User: What is the target, and where is its site?

Reply: It is a molybdopterin converting factor from Planctomycetia, possibly one domain of it. The site spans a glycine-rich loop, neighbouring strands and the end of a helix.

User: The target sequence is MKILVINNDGGGFADYVDVADGTTVAQLFERQIGATKPSHYLIRVNRQPCPADQVLREGDRISITPTKIEGAKS

The starting antibody Fv is VH: QVQLVQSGAEVKKPGASVKLSCKASGYTFTRYNIHWVRQAPGQSLEWLGWIKPKNGKTQYSQKFQDRVTITRDTSARTSYMELSSLRSGDTAVYFCARGDLSTYLFALAYWGKGTLVTVSS VL: DIQMTQSPDSLAVSLGERATINCKSSQSLYQDDIERNLLAWYQQKPGQPPKVLIYWGSNRASGVPDRFSASGSGTDFTLTISSLQAADVAVYYCHQAQRGPWTFGQGTKVEIK

Predicted starting complex, target first:
Amino acid sequence: MKILVINNDGGGFADYVDVADGTTVAQLFERQIGATKPSHYLIRVNRQPCPADQVLREGDRISITPTKIEGAKS
Amino acid sequence: QVQLVQSGAEVKKPGASVKLSCKASGYTFTRYNIHWVRQAPGQSLEWLGWIKPKNGKTQYSQKFQDRVTITRDTSARTSYMELSSLRSGDTAVYFCARGDLSTYLFALAYWGKGTLVTVSS
Amino acid sequence: DIQMTQSPDSLAVSLGERATINCKSSQSLYQDDIERNLLAWYQQKPGQPPKVLIYWGSNRASGVPDRFSASGSGTDFTLTISSLQAADVAVYYCHQAQRGPWTFGQGTKVEIK
């Protein structure tokens, strides 16, 4: 199925992503952002906050927005 | 202070490959996506793809996805773009560019000076 | 893919006069999740990389003179230079970031008449 991902991390990029049926919000977040703390991000499905175990559906839109700036590193 | 320093001009024959570099400085390299964009002489800008340096995730323009590879070396703070099976239509200036989290979301605020690649027989 | 079409391809304007560049997209650029049009304008002078002028359809980038303004929503966008200066001679590109692949207009060359 196709999910619209609006990834505001890294300067922003949005596009459709193919995922397997049964993919959860947490699984998609890890694919998009990588191994990091979800608590540093605002995650919404169809503009609503969502639990991490929510299963994505065809035509869903997920937005991922960083809420914290990591400490200064090169 | 943000800088994207690109490698020098290249001359290639048809069928060869080229690998270009883009060294970043003045910011946290892993925080910002790097985009690669080219411009043929007298023509518009053409997006090739992007990389997330934090995890190496890429997305390519479908037009180029069988010939382009974008990579990074986080310890060197450098992104690379390799284009294979070169043809004369690949003659262009190749830019790397970076977005910005706070002001220019979904725009390219910082650009390298570009690298001219000439493909001639 | 989202096609971006600029008009005109070239424009000659007298110093101090208004220059107007139009950009049309084949699909809406309004992203309702962030409530912004994902449209940017760039200026490019010979031998230089593009320079961002406008982001989110109408927001002027830092250091860009206020004679540059932009408007529009959805599929129709306009860049205006209210009083053309010699330093404004360049090629101008619109750019959509609503969907991959990112696409640019064909460019509009602005010259002094």

How should I read the results?

Reply: Every structure, and every gain, loss or tie, is a computational estimate rather than a measurement. Numbering runs sequentially along each chain, without an antibody numbering scheme.

User: The first round pairs heavy-chain Q59H and F106Q. What happens?

Reply: Predicted affinity is lower. His59 keeps Gln59's hydrogen bond to target Asp15. In CDR-H3, however, Phe106 lies against target Gly12 and Phe13 and forms a backbone hydrogen bond with Gly11, whereas Gln106 touches only Gly12, and the pose shifts. Losing the ring may be the cost, though neither mutation is tested alone.

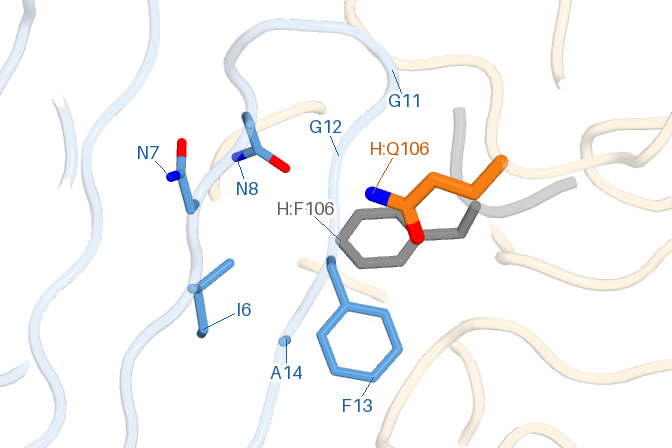
Heavy-chain F106Q near target Gly11, Gly12 and Phe13, with the old side chain gray, the new one orange and target residues blue. Dashes in these pictures mark polar contacts in a single prediction; a bond that most other predictions lack is treated as absent in the text.

User: What about heavy-chain Y27L?

Reply: Predicted affinity is essentially unchanged. Tyr27 in CDR-H1 only grazes target Ser74 and leucine makes no lasting contact, so little seems at stake. The starting design remains the running best.

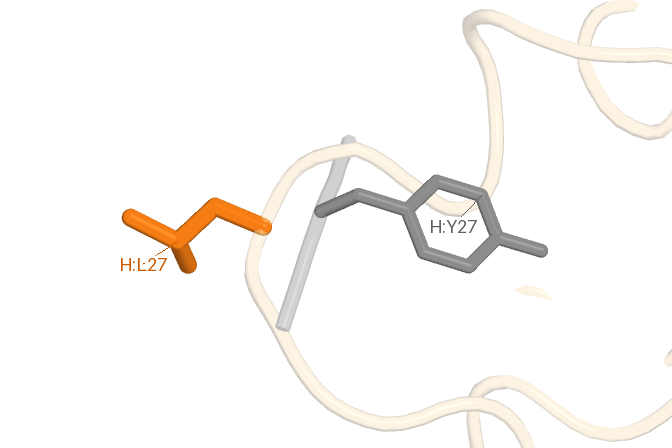
Heavy-chain Y27L, with no target residue close enough to draw.

User: And heavy-chain N33F?

Reply: The modelled interaction gets weaker. Asn33 in CDR-H1 nestles against target Gly10, their backbones hydrogen-bonded. Phenylalanine touches target Asp9 and Gly10, but that bond disappears and the pose moves, suggesting the ring is too bulky here.

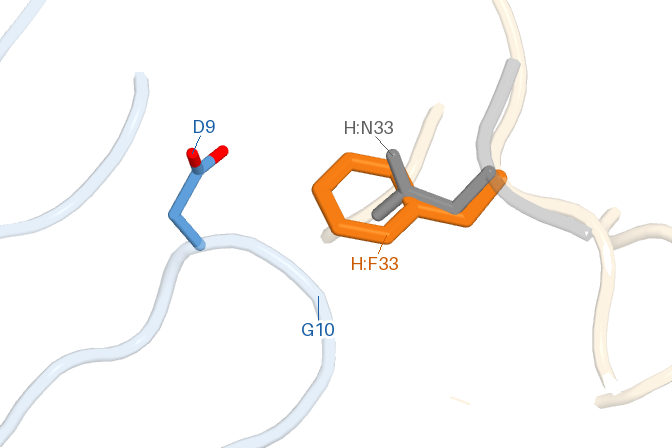
Heavy-chain N33F beside target Asp9 and Gly10, with the old binder laid onto the new pose.

User: How do heavy-chain R31N and N33D fare?

Reply: The pair is expected to hurt. Heavy-chain Arg31's hold on target Glu70 goes, and both new residues merely brush the glycine-rich loop. Heavy-chain Lys52 also loses its salt bridge to target Asp9, which the new aspartate may repel.

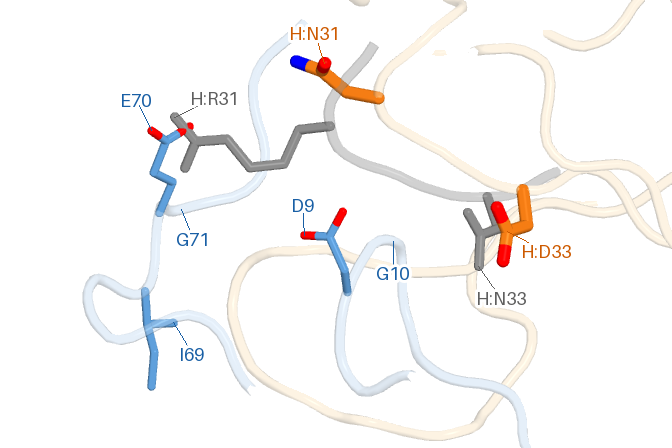
Heavy-chain R31N and N33D with target Asp9, Gly10 and Glu70.

User: Next, heavy-chain N33Y with light-chain D33W?

Reply: Predicted affinity is far lower. Originally, light-chain Asp33 in CDR-L1 touches target Ile6 and forms a salt bridge with Arg61. The mutations remove that charge and add bulk at both positions, but the complex cannot be placed reliably, so the cause is uncertain.

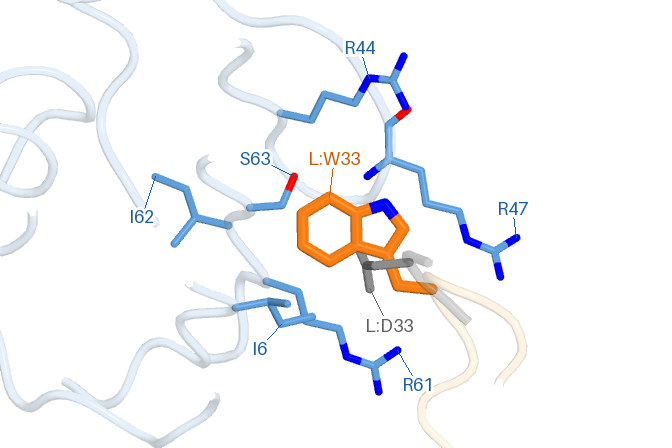
Light-chain D33W near target Ile6, Arg44, Arg47 and Arg61.

User: Heavy-chain N33V with light-chain D32A?

Reply: The modelled interface deteriorates sharply, leaving no trustworthy arrangement to inspect. Alanine cannot reproduce light-chain Asp32's salt bridge to target Arg61, and valine removes the polar amide beside target Gly10. Either could contribute.

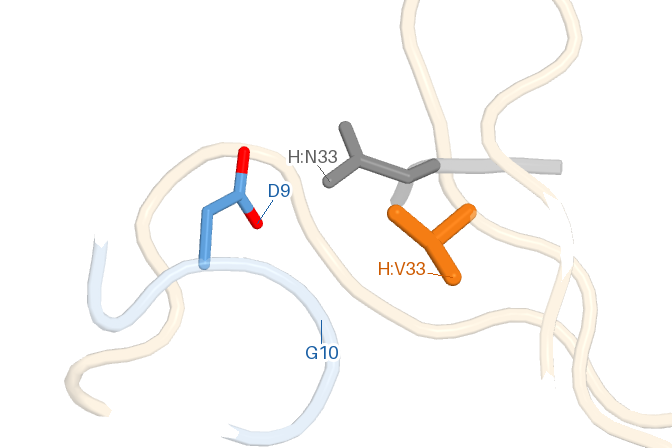
Heavy-chain N33V beside target Asp9 and Gly10.

User: Heavy-chain K52D with light-chain D33G?

Reply: The modelled interaction gets much weaker, and the binding geometry becomes uncertain. Both original residues form salt bridges, to target Asp9 and Arg61 respectively. Placing an acid near Asp9 while removing one near Arg61 plausibly spoils the charge match.

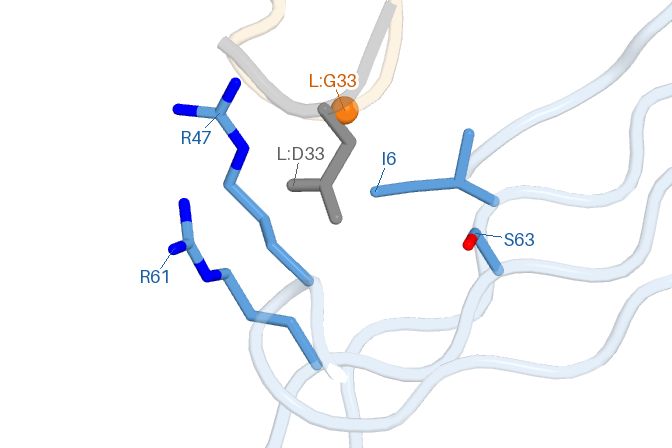
Light-chain D33G near target Ile6, Arg47 and Arg61, with the variant laid onto the earlier pose.

User: What does heavy-chain K52Q do?

Reply: Predicted affinity is higher, making this the running best. In CDR-H2, Gln52 trades the Asp9 salt bridge for a hydrogen bond to target Gln32's backbone. Heavy-chain Lys54 takes over Asp9 and also bonds to target Tyr41, while heavy-chain Asn33 gains a bond to Asp9's backbone. This network apparently outweighs light-chain Asp33's lost bridge to target Arg61.

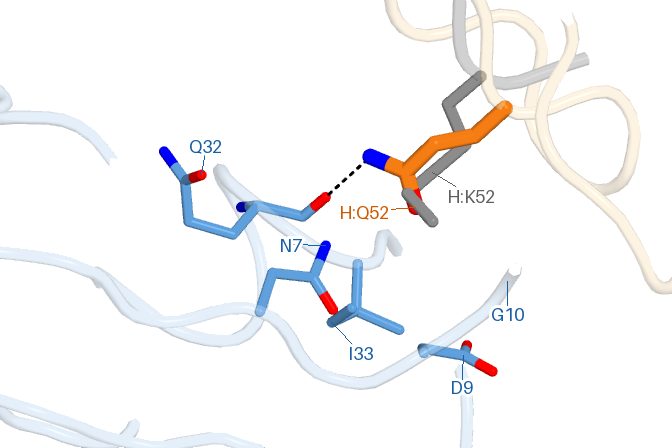
Heavy-chain K52Q among target Asp9, Gly10, Gln32 and Ile33.

User: On that background, heavy-chain N33I?

Reply: It is expected to hurt. Isoleucine keeps the packing and backbone pairing with target Gly10, but lacks the amide that bonds to the backbone of Asp9 and Gly10. Filling the space seems insufficient.

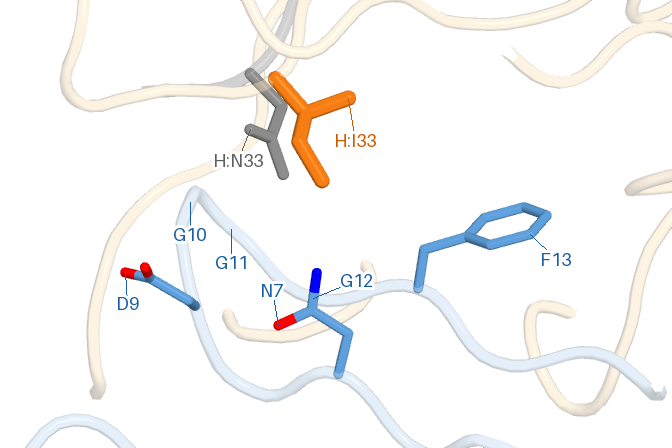
Heavy-chain N33I beside target Asp9, Gly10 and Gly11.

User: Heavy-chain N55Y and K57S?

Reply: Predicted affinity is much lower. Tyr55 exchanges Asn55's hydrogen bond to target Ile33's backbone for one to Ala35's, and rests on Ile33 and Gly34. Ser57 gives up Lys57's packing against target Arg31 and Gln32, and heavy-chain Lys54 loses its bonds to Asp9 and Tyr41. Together they seem to unseat CDR-H2.

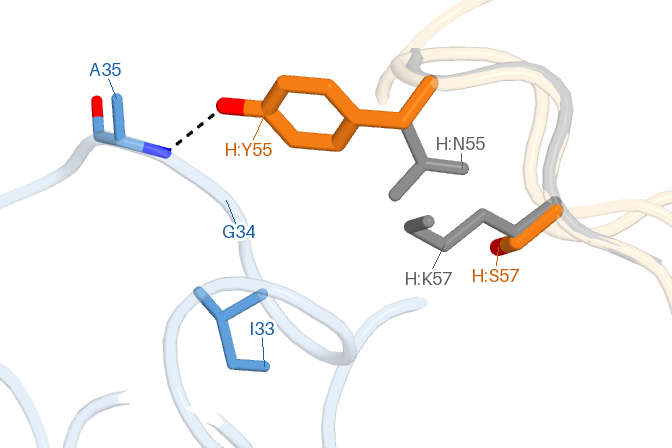
Heavy-chain N55Y and K57S near target Ile33, Gly34 and Ala35, with the old binder laid onto the new pose.

User: Heavy-chain N55G with light-chain I34L?

Reply: The modelled interaction stays about the same. Glycine forfeits the bond to target Ile33, while leucine settles against target Ile6, where isoleucine only skims Asn8. Loss and gain may cancel. The K52Q design remains the running best.

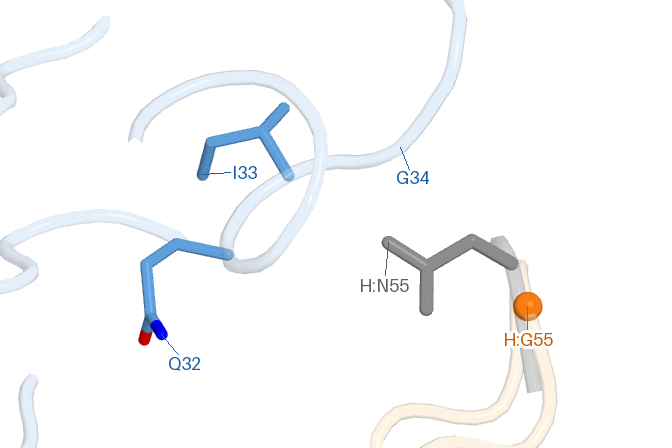
Heavy-chain N55G near target Gln32, Ile33 and Gly34.

User: Heavy-chain R31P, N33W and L101K, plus light-chain G100A?

Reply: The modelled interface deteriorates badly. Pro31 loses arginine's salt bridges to target Asp9 and Glu70, and Trp33 loses asparagine's side-chain hydrogen bonds. Light-chain Ala100 touches target Phe13 but drops glycine's backbone bond to Ala14. Tryptophan's wider packing and a bridge from Lys101 to Asp9 apparently cannot compensate.

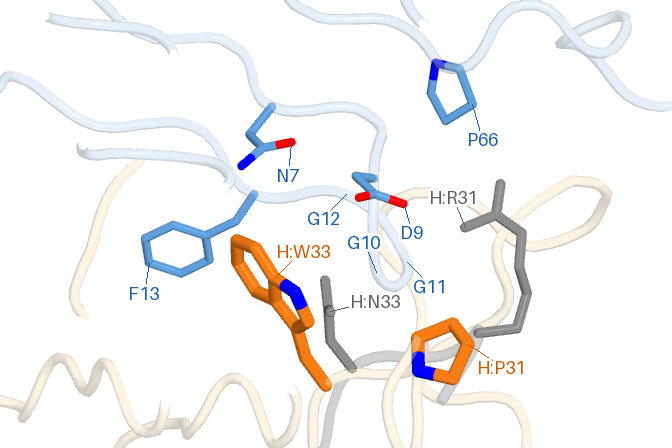
Heavy-chain N33W and R31P with target Asn7, Asp9, Gly10 and Phe13.

User: Heavy-chain K57G, D100E and F106I, plus light-chain D33S?

Reply: Predicted affinity is far lower, and no dependable complex emerges. Asp100 hardly reaches target Gly11, but the other mutations remove Lys57's side chain from the target helix, Phe106's ring from Phe13, and light-chain Asp33's charge, now paired with target Arg44. Their effects cannot be separated.

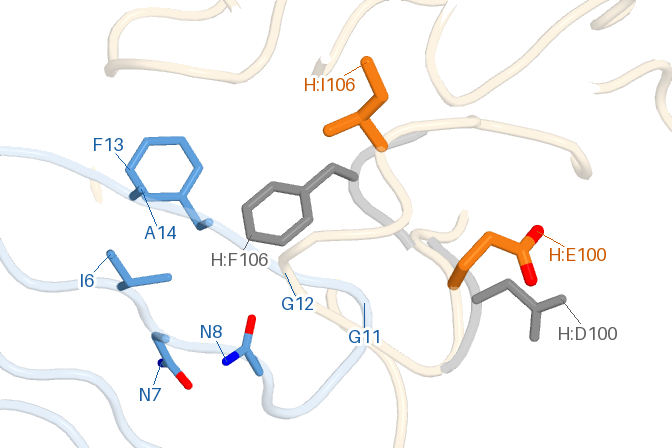
Heavy-chain F106I and D100E near target Gly11, Gly12 and Phe13, with the variant laid onto the earlier pose.

User: Heavy-chain K57N and F106Y?

Reply: The modelled interaction gets stronger, and both join K52Q in the running best. Tyr106 keeps phenylalanine's contacts and adds a hydrogen bond to target Asn8, presumably through its hydroxyl. Asn57 replaces lysine's packing with a bond to target Arg31's backbone. Either or both could account for the gain.

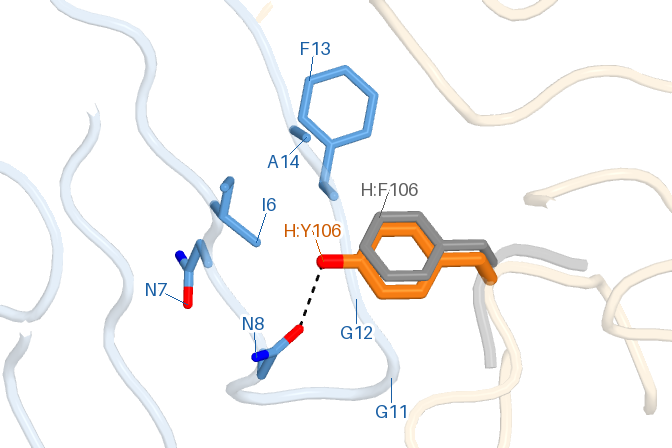
Heavy-chain F106Y with target Asn8, Gly11, Gly12 and Phe13.

User: Heavy-chain N55S, N57Y, D100P and L101G?

Reply: The modelled interface improves, and all four carry forward. Ser55 shifts its hydrogen bond from target Ile33's backbone to Gln32's, while touching Ile33. Tyr57 gives up asparagine's backbone bond but lies against target Arg31 and Gln32, hydrogen-bonding to the latter. Pro100 fits against target Gly11, which aspartate scarcely reaches, and Gly101 surrenders leucine's contact with Gly10. Heavy-chain Gln52 loses its bond to Gln32. A closer fit to helix and loop may explain the gain, though no mutation is isolated.

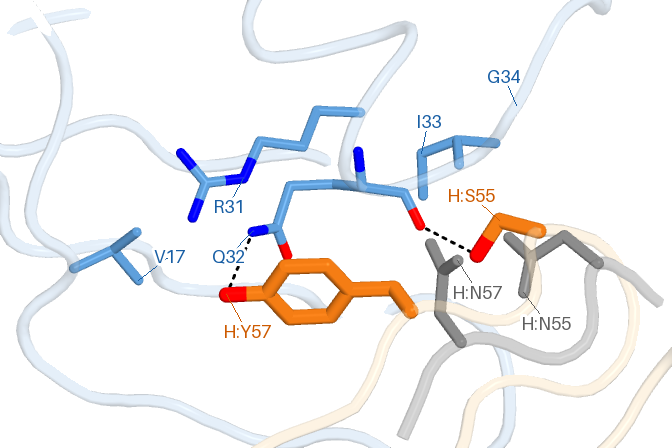
Heavy-chain N55S and N57Y against target Arg31, Gln32 and Ile33.

User: Which design is best overall?

Reply: That one, with a confidently modelled interface and predicted affinity far higher than at the start. It carries heavy-chain K52Q, N55S, K57Y, D100P, L101G and F106Y.

Its sequence is VH: QVQLVQSGAEVKKPGASVKLSCKASGYTFTRYNIHWVRQAPGQSLEWLGWIQPKSGYTQYSQKFQDRVTITRDTSARTSYMELSSLRSGDTAVYFCARGPGSTYLYALAYWGKGTLVTVSS VL: DIQMTQSPDSLAVSLGERATINCKSSQSLYQDDIERNLLAWYQQKPGQPPKVLIYWGSNRASGVPDRFSASGSGTDFTLTISSLQAADVAVYYCHQAQRGPWTFGQGTKVEIK

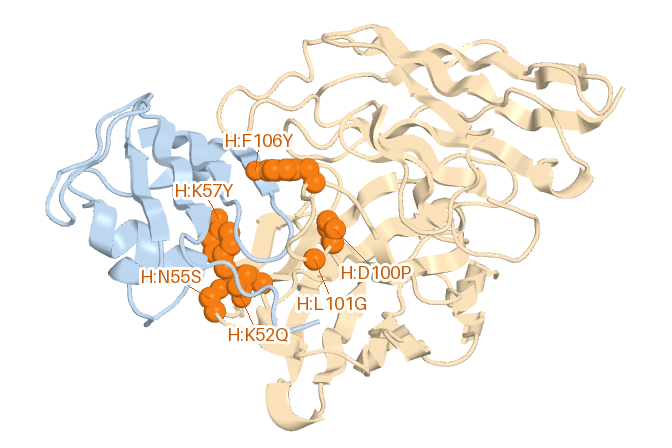
The final complex, target pale blue and binder pale orange, with side chains that differ from the start as orange spheres.

User: What does this target want from a binder?

Reply: The predictions favor a close, polar fit to its glycine-rich loop. Heavy-chain Asn33 bonds to the backbone of target Asp9 and Gly10, and every variant replacing it fares worse. Heavy-chain 106 suits an aromatic ring, with tyrosine also reaching target Asn8. Heavy-chain Trp47 and Trp50 and light-chain Trp102 surround target Phe13, while light-chain Gly100 pairs with Ala14's backbone.

Near the target helix, the predictions favor neutral hydrogen-bonding residues: heavy-chain Gln52, the only mutation shown to help alone, and Ser55 and Tyr57, supported only in combination. At the edges, they favor keeping heavy-chain Arg31 opposite target Glu70, and light-chain Asp32 and Asp33 facing the target's arginines, notably Arg61.

They disfavor bulky or hydrophobic residues at heavy-chain 33 and, on evidence from combined mutations, new acids near target Asp9, losing the ring at heavy-chain 106, or removing those CDR-L1 charges.